Minibinder design against Knoellia WhiB, trial by trial

The target is the transcriptional regulator WhiB from Knoellia, and the binder is an 80-residue minibinder.

Target sequence: MSRRRKVGDAASQRIYGEFADGIRFRNPELRRRLLGILWRLRGSCVQHDVRLWFTERTKPSHRVLAMCRGCPVRGLCLASSIAYAEEFGVWGGYTAPQREAMILTARQGVPVDHIVTSVLSHEEDRRAAAS
Starting binder sequence: MSAKGRRLIELFRDFVEGKIDLKVFKHEFYRLSYSNFPKKLAKIKTKKEVIEAILSYLKRYFPDFEEEIEEVEKLARKSQ

Backbone model:
Amino acid sequence: MSRRRKVGDAASQRIYGEFADGIRFRNPELRRRLLGILWRLRGSCVQHDVRLWFTERTKPSHRVLAMCRGCPVRGLCLASSIAYAEEFGVWGGYTAPQREAMILTARQGVPVDHIVTSVLSHEEDRRAAAS
Amino acid sequence: MSAKGRRLIELFRDFVEGKIDLKVFKHEFYRLSYSNFPKKLAKIKTKKEVIEAILSYLKRYFPDFEEEIEEVEKLARKSQ
Repeated sequence: MSRRRKVGDAASQRIYGEFADGIRFRNPELRRRLLGILWRLRGSCVQHDVRLWFTERTKPSHRVLAMCRGCPVRGLCLASSIAYAEEFGVWGGYTAPQREAMILTARQGVPVDHIVTSVLSHEEDRRAAAS
Repeated sequence: MSAKGRRLIELFRDFVEGKIDLKVFKHEFYRLSYSNFPKKLAKIKTKKEVIEAILSYLKRYFPDFEEEIEEVEKLARKSQ
């Protein structure tokens, strides 16, 4: 490990992590936000037992799903889980099996922004049709 | 270098610097470290004990980040 990054080095400015291979964004602002962590502070789940989102079952509770649907950072949460290829837990109201197809689509070069918008719009349309 | 190590160290720095509180830190640390989550962390209630546990964890699993871990350790001592 070489010397530490210096304060003010823009090329070395804080990076939260590295995205999975092949991940692309249409909006550079989304990419920048996902390299940080502070957006997570507004998550609906932060005040609850995190293990409720990390079950070994494929069925999260209705309450867990409802909290994600009302979460002010739902889109960022789902985008993060795709961009980092998260293998476990419920992110943005979607289980790991549900996100597998999204991650595969992202690795084929479809921008994460597009995937998230498409997924959430489709869900909204299905919910409106059922009401 | 592990991308996970960098994510965990930056999260820990935010906690030490007071940008996030203990509850949020434990929540996000669990989400990021799920497969290697230290069971002791779930039971620890004080900031000092959490800092000690996390330093031990990072030194054990992410030794390639020795300098970054030492910097955060120094920051933690100043906040004591």

Every structure, contact and ranking described here is a computed prediction, and nothing was measured in the laboratory.

Trial 1. The mutation was R31->I, in the binder's second helix. R31 lay against the target's V50, F54 and W91, with the like-charged R40 of the target close by. The change was predicted to be strongly deleterious, so the working design remained the starting sequence; only a mutation that ranked better would be carried forward. The complex with I31 could not be modelled confidently, so its contacts are unknown. A likely reason is that isoleucine is shorter and has no charge or hydrogen-bonding group.

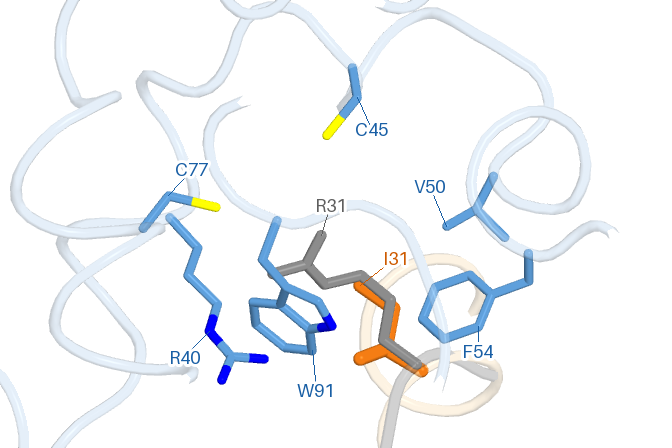
Close-up of R31->I, with the old side chain in gray, the new one in orange and the target's R40, C45, V50, F54, C77 and W91 in blue. Only one of the repeated predictions is pictured each time, with dashes for its possible hydrogen bonds; the discussion ignores those that don't recur across predictions.

Trial 2. Near the start of the binder's first helix, A3->H replaced a small residue that only grazed the target's E18. The result was predicted to be neutral, and A3 was kept. H3 made a fuller contact with E18, but this presumably added little at the edge of the interface.

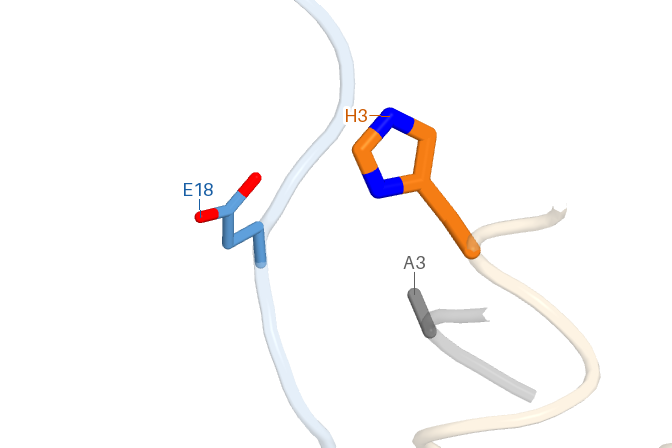
Close-up of A3->H beside the target's E18.

Trial 3. Two acidic residues were changed together, D14->E in helix 1 and E28->D in helix 2. D14 touched the target's I37, while E28 packed on the target's R40 and formed a salt bridge with it. The pair ranked about level with the working design in silico and was not adopted. E14 still met I37, and D28 still touched R40 but without the salt bridge, perhaps because aspartate is shorter. Elsewhere, binder R6 gained a salt bridge with the target's E18, while binder V24 lost its contact with L41. Gains and losses may have cancelled.

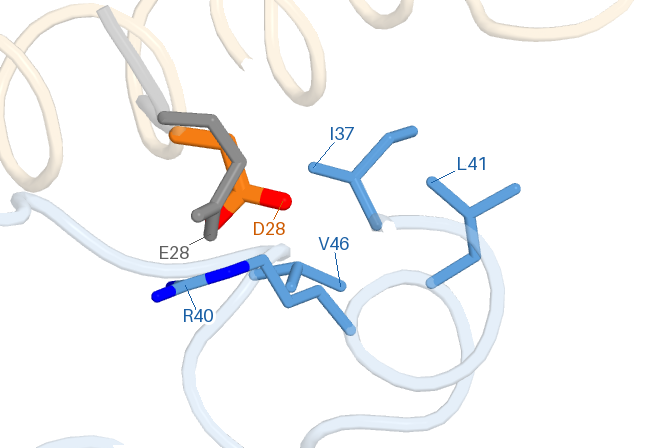
Close-up of E28->D with the target's I37, R40, L41 and V46.

Trial 4. This trial combined R7->E with V24->I. R7, in helix 1, packed on the target's Y16 and Y84 and formed a salt bridge with its E86, despite having the target's R40 nearby. V24, in helix 2, touched the target's L41. Together the mutations were predicted to be severely deleterious, and neither was kept. No reliable model of the new contacts emerged. Reversing the charge opposite E86 is the likelier culprit, though the two changes were never separated.

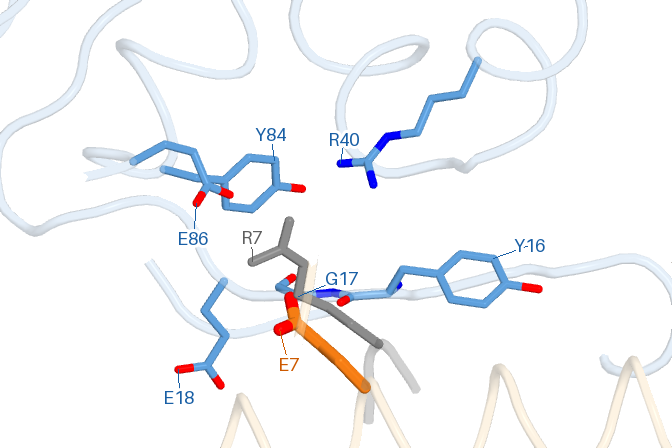
Close-up of R7->E with the target's Y16, G17, E18, R40, Y84 and E86.

Trial 5. E10->D shortened an acidic side chain in helix 1 that packed on the target's R14, and Y30->F removed a hydroxyl from a helix 2 residue resting on V50, R51 and F54 of the target. The double mutant underperformed the working design in silico and was dropped. Its complex was not modelled with confidence, so the contacts cannot show whether the lost length or the lost hydroxyl mattered more.

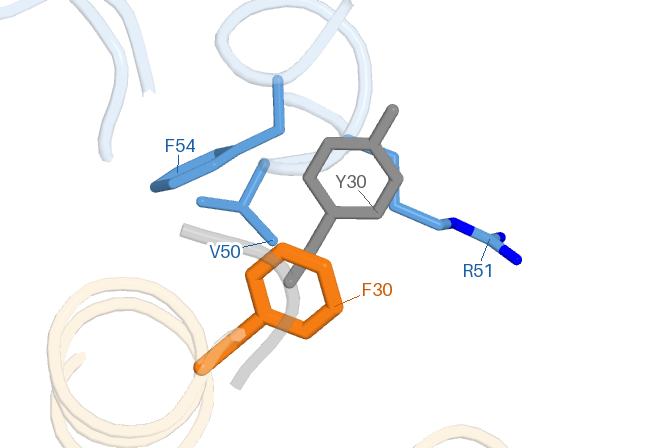
Close-up of Y30->F with the target's V50, R51 and F54.

Trial 6. L32->Y, in helix 2, and F65->R, in a loop, both altered residues without a steady contact to the target. The pair was predicted to be deleterious, and the working design stood. The new side chains could not be placed confidently. Since neither original residue touched the target steadily, the added bulk at 32 or the charge at 65 may have disturbed the binder itself.

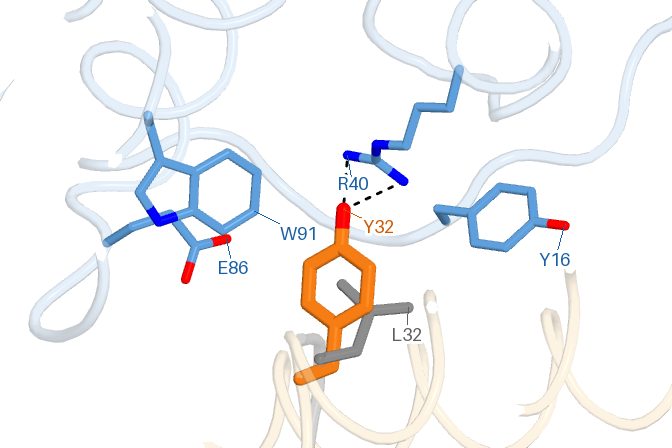
Close-up of L32->Y with the target's Y16, R40, E86 and W91.

Trial 7. K39->E reversed a charge in helix 3, and F65->L trimmed the loop residue just discussed. Neither K39 nor F65 had a steady target contact. The prediction was neutral, and both original residues stayed. E39 formed a salt bridge with the target's R51, as opposite charges can, while L65 still touched nothing steadily. The new salt bridge brought no visible advantage in this pair.

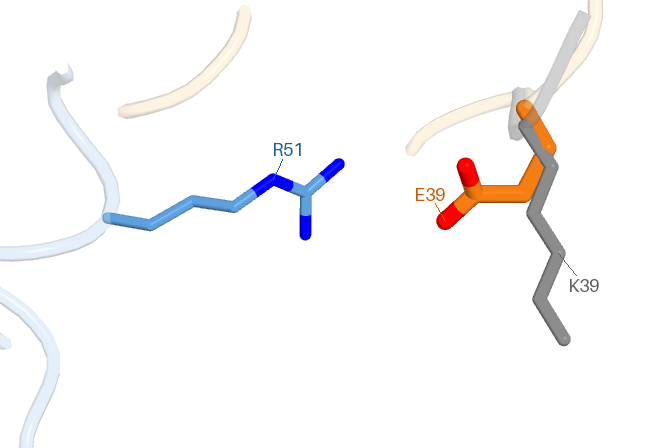
Close-up of K39->E beside the target's R51.

Trial 8. Here E28->D was tested alone. As before, E28 packed on the target's R40 and made a salt bridge with it. The single mutation ranked worse in silico and was rejected. No confident model showed where D28 went, but its shorter reach toward R40 is a plausible cause. In trial 3, D14->E may have offset some of this cost.

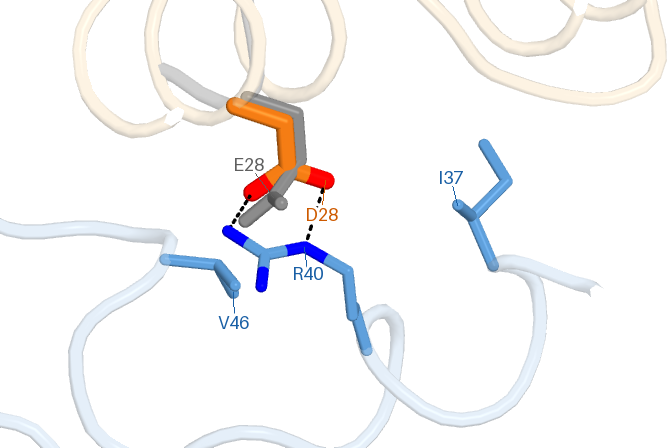
Close-up of E28->D with the target's I37, R40 and V46.

Trial 9. K23->F and H27->F placed two aromatic rings on helix 2. K23 had packed on the target's Q47, and H27 on its C45, V46 and V50. This double mutant was predicted to be deleterious, leaving the working design unchanged. The new contacts could not be resolved. Both mutations removed polar groups from a surface that includes the polar Q47, which may explain the loss, but the share of each is unknown.

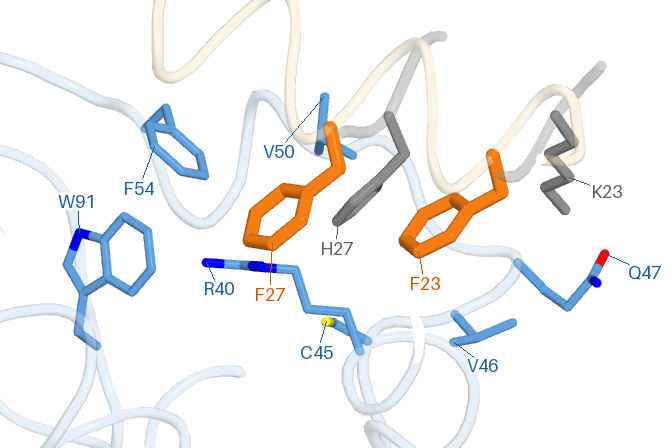
Close-up of H27->F and K23->F with the target's R40, C45, V46, Q47, V50, F54 and W91.

Trial 10. A42->L enlarged a helix 3 residue that had no steady contact with the target. It outperformed the starting sequence in silico and was carried forward, making A42->L part of the working design. L42 now packed on the target's R51. The larger side chain probably reached a surface that alanine could not, and as the only change it can be credited with the predicted gain.

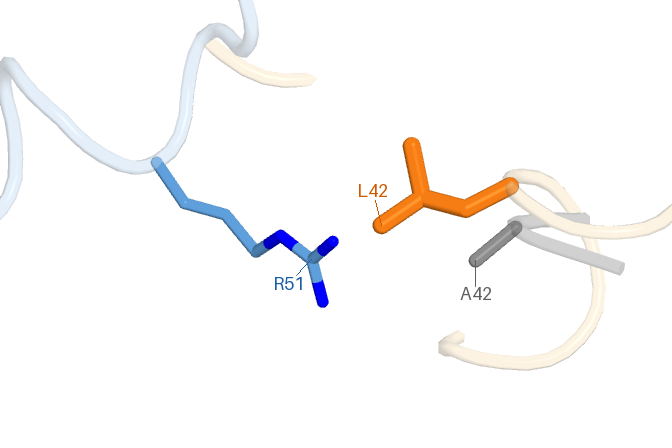
Close-up of A42->L beside the target's R51.

Trial 11. D14->V and K39->E were introduced together. In the working design, D14 formed a salt bridge with the target's R14, and K39 had no steady contact. The pair was predicted to be beneficial, and both mutations joined the working design. V14 only brushed the target's I37 and L38, and E39 touched nothing steadily. The binder shifted, and its H27 and R31 side chains gained hydrogen bonds to the target's backbone at H48 and V90. The contacts at the mutated positions do not explain the improvement.

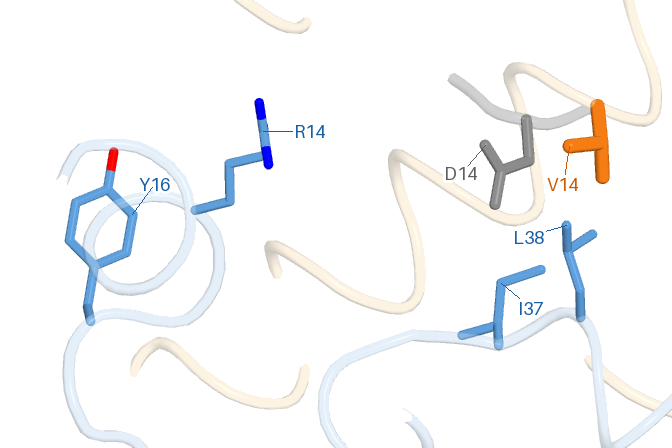
Close-up of D14->V with the target's R14, Y16, I37 and L38.

Trial 12. R7->K kept a positive charge in helix 1, and Y34->L removed a loop tyrosine. R7 packed on the target's I37 and Y84 and held its salt bridge with E86, while Y34 packed on F54 and F88 and hydrogen-bonded to E56. The pair ranked far worse in silico and was discarded. K7 hydrogen-bonded to Y84 and to the target's backbone at L34 and L35, but the E86 salt bridge was gone. L34 of the binder kept F54 and F88 without the bond to E56. Losing the E86 pairing is one plausible cause.

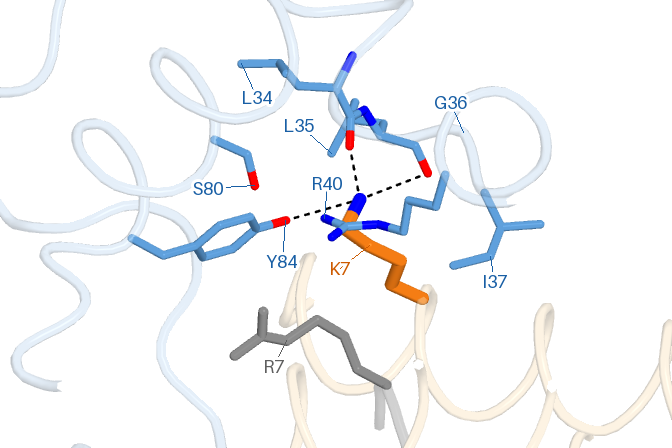
Close-up of R7->K with the target's L34, L35, G36, I37, R40, S80 and Y84.

Trial 13. A3->Y was paired with H27->D. A3 touched the target's E18 and Y84. H27 packed on C45, V46 and V50, and its side chain hydrogen-bonded to the target's backbone at C45 and H48. The prediction was deleterious, and the working design was retained. Y3 kept only E18, and D27 kept only V50. The lost histidine hydrogen bonds may account for the drop, although the binder also shifted and A3->Y was not tested separately.

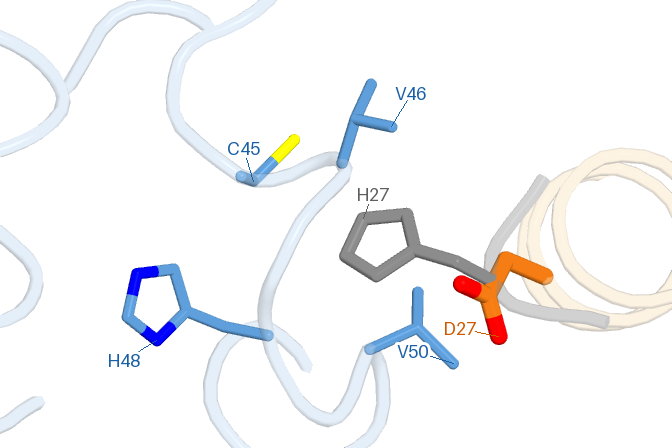
Close-up of H27->D with the target's C45, V46, H48 and V50.

Trial 14. H27->V and R31->F exchanged two polar residues of helix 2 for hydrophobic ones. H27 had the contacts just described; R31 packed on the target's F54 and W91 and hydrogen-bonded to the backbone of V90. Predicted binding fell sharply, and both mutations were refused. V27 met the target's R40, L41 and V46, F31 met R40 and W91, and the binder settled in a different pose. Neither new side chain can form hydrogen bonds, a likely part of the problem.

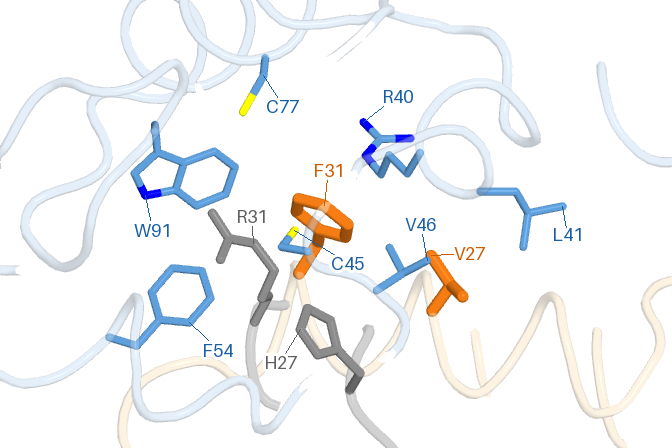
Close-up of R31->F and H27->V with the target's R40, L41, C45, V46, F54, C77 and W91.

Trial 15. S35->H enlarged a loop residue that had no steady target contact. It was predicted to be essentially neutral, so S35 remained. H35 did reach the target's F88, but this extra contact apparently contributed little.

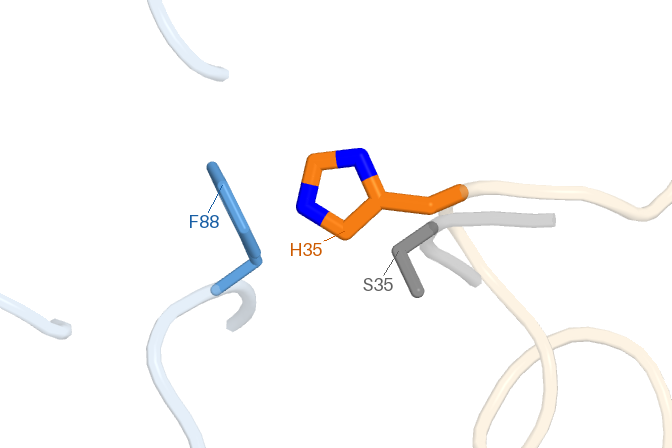
Close-up of S35->H beside the target's F88.

Trial 16. I20->Q, in a loop, and L32->F, in helix 2, were tried together. I20 packed on the target's L41, and L32 on its R40. The pair underperformed in silico and was not kept. Q20 barely met L41, while F32 spread over I37, R40 and W91. A polar glutamine suits a leucine surface poorly, which may outweigh the contacts gained by F32, but the effects were not isolated.

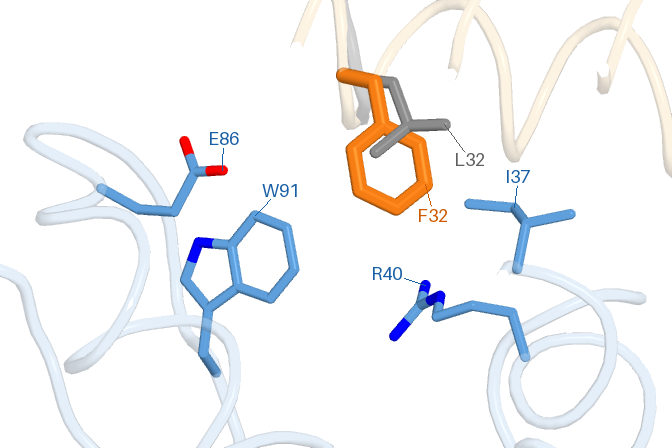
Close-up of L32->F with the target's I37, R40, E86 and W91.

Trial 17. R6->Y and R31->D removed two positive charges. R6, in helix 1, packed on the target's Y16, and R31 still held F54, W91 and the backbone of V90. This pair was predicted to be strongly deleterious, and the working design was unchanged. No dependable model of the new contacts was obtained. The short, oppositely charged aspartate is a poor substitute for arginine, though R6->Y may also have contributed.

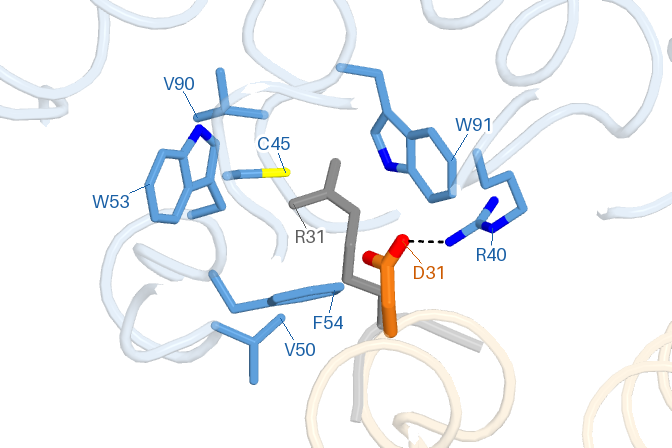
Close-up of R31->D with the target's R40, C45, V50, W53, F54, V90 and W91.

Trial 18. A3->P and F65->Y changed two residues at the edge of the interface. A3 touched the target's E18 and Y84, and F65 now packed on its Y16. Their combined effect was predicted to be neutral, and neither was adopted. P3 kept E18 but lost Y84, and Y65 only skimmed the target's R14. These peripheral contacts seem to carry little weight.

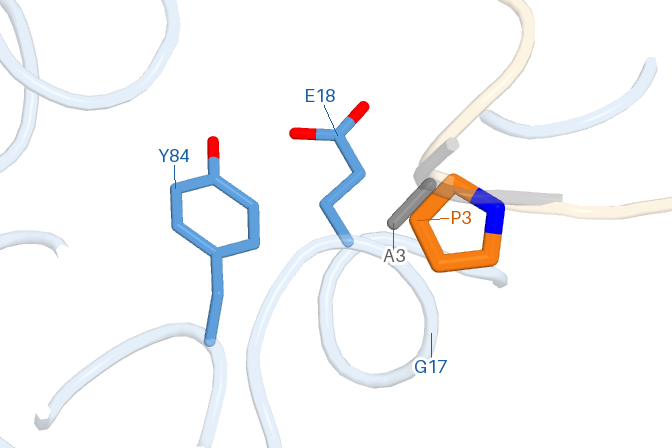
Close-up of A3->P with the target's G17, E18 and Y84.

Trial 19. V14->E restored an acidic residue in helix 1, and Y34->N shortened the loop side chain. V14 only brushed the target's I37 and L38, whereas Y34 packed on F54 and F88 and hydrogen-bonded to E56. The double mutant ranked better in silico, and both changes entered the working design. E14 packed on L38, and N34 kept F54 and F88 without the bond to E56. Binder R6 gained hydrogen bonds to Y84 and to the target's backbone at E18, which may have helped, while E28 lost its salt bridge with R40. The two mutations cannot be credited separately.

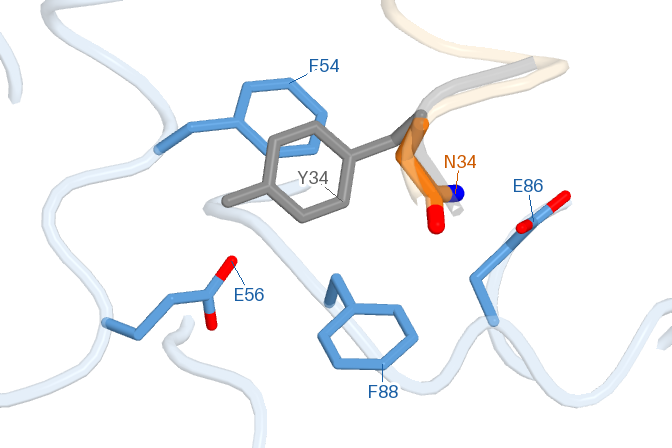
Close-up of Y34->N with the target's F54, E56, E86 and F88.

The best design overall was the one from trial 19. It differed from the start by D14->E, Y34->N, K39->E and A42->L, was predicted to be far better, and had a confidently modelled interface.

Final binder sequence: MSAKGRRLIELFREFVEGKIDLKVFKHEFYRLSNSNFPEKLLKIKTKKEVIEAILSYLKRYFPDFEEEIEEVEKLARKSQ

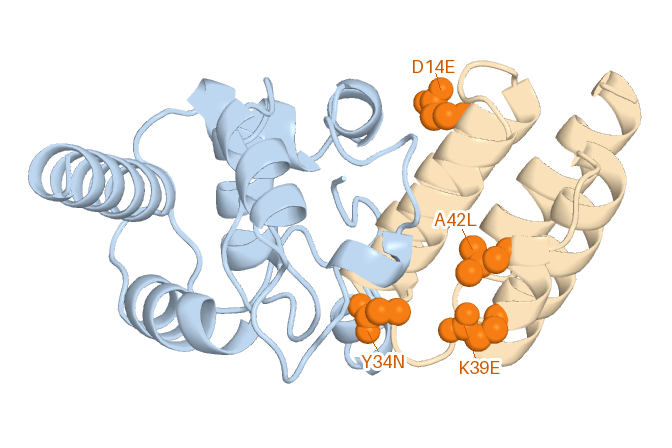
The whole final complex, with the target in pale blue, the binder in pale orange and the side chains that differ from the start as orange spheres.

What this target wants from a binder

The predictions favor keeping arginine at binder position 31, against the target's V50, F54 and W91. Isoleucine alone was strongly unfavorable there, and phenylalanine and aspartate each appeared in pairs that fared just as badly. Arginine also looks best at position 7, where it pairs with the target's E86; the pairs containing lysine or glutamate ranked far worse.

Histidine at 27 is favored for its side-chain hydrogen bonds to the target's backbone at C45 and H48. Phenylalanine, aspartate and valine all appeared in losing pairs. Glutamate at 28 suits the target's R40: aspartate alone was worse, although it was tolerated alongside D14->E. The final model keeps E28 packed on R40 without a salt bridge, so contact there may matter as well as charge.

A leucine at 42, packed on the target's R51, is the clearest single gain. Hydrophobic residues remain the safer choice at 20, facing L38 and L41, and leucine at 32, though the evidence comes from pairs. Asparagine at 34 and glutamate at 14 and 39 belong to the best design, but their separate effects are unknown.

Positions 3 and 35 look permissive, since histidine was neutral at each, so they offer little to gain. The predictions advise against removing the arginines at 7 and 31, shortening E28 on its own, or replacing H27 with a hydrophobic or acidic residue.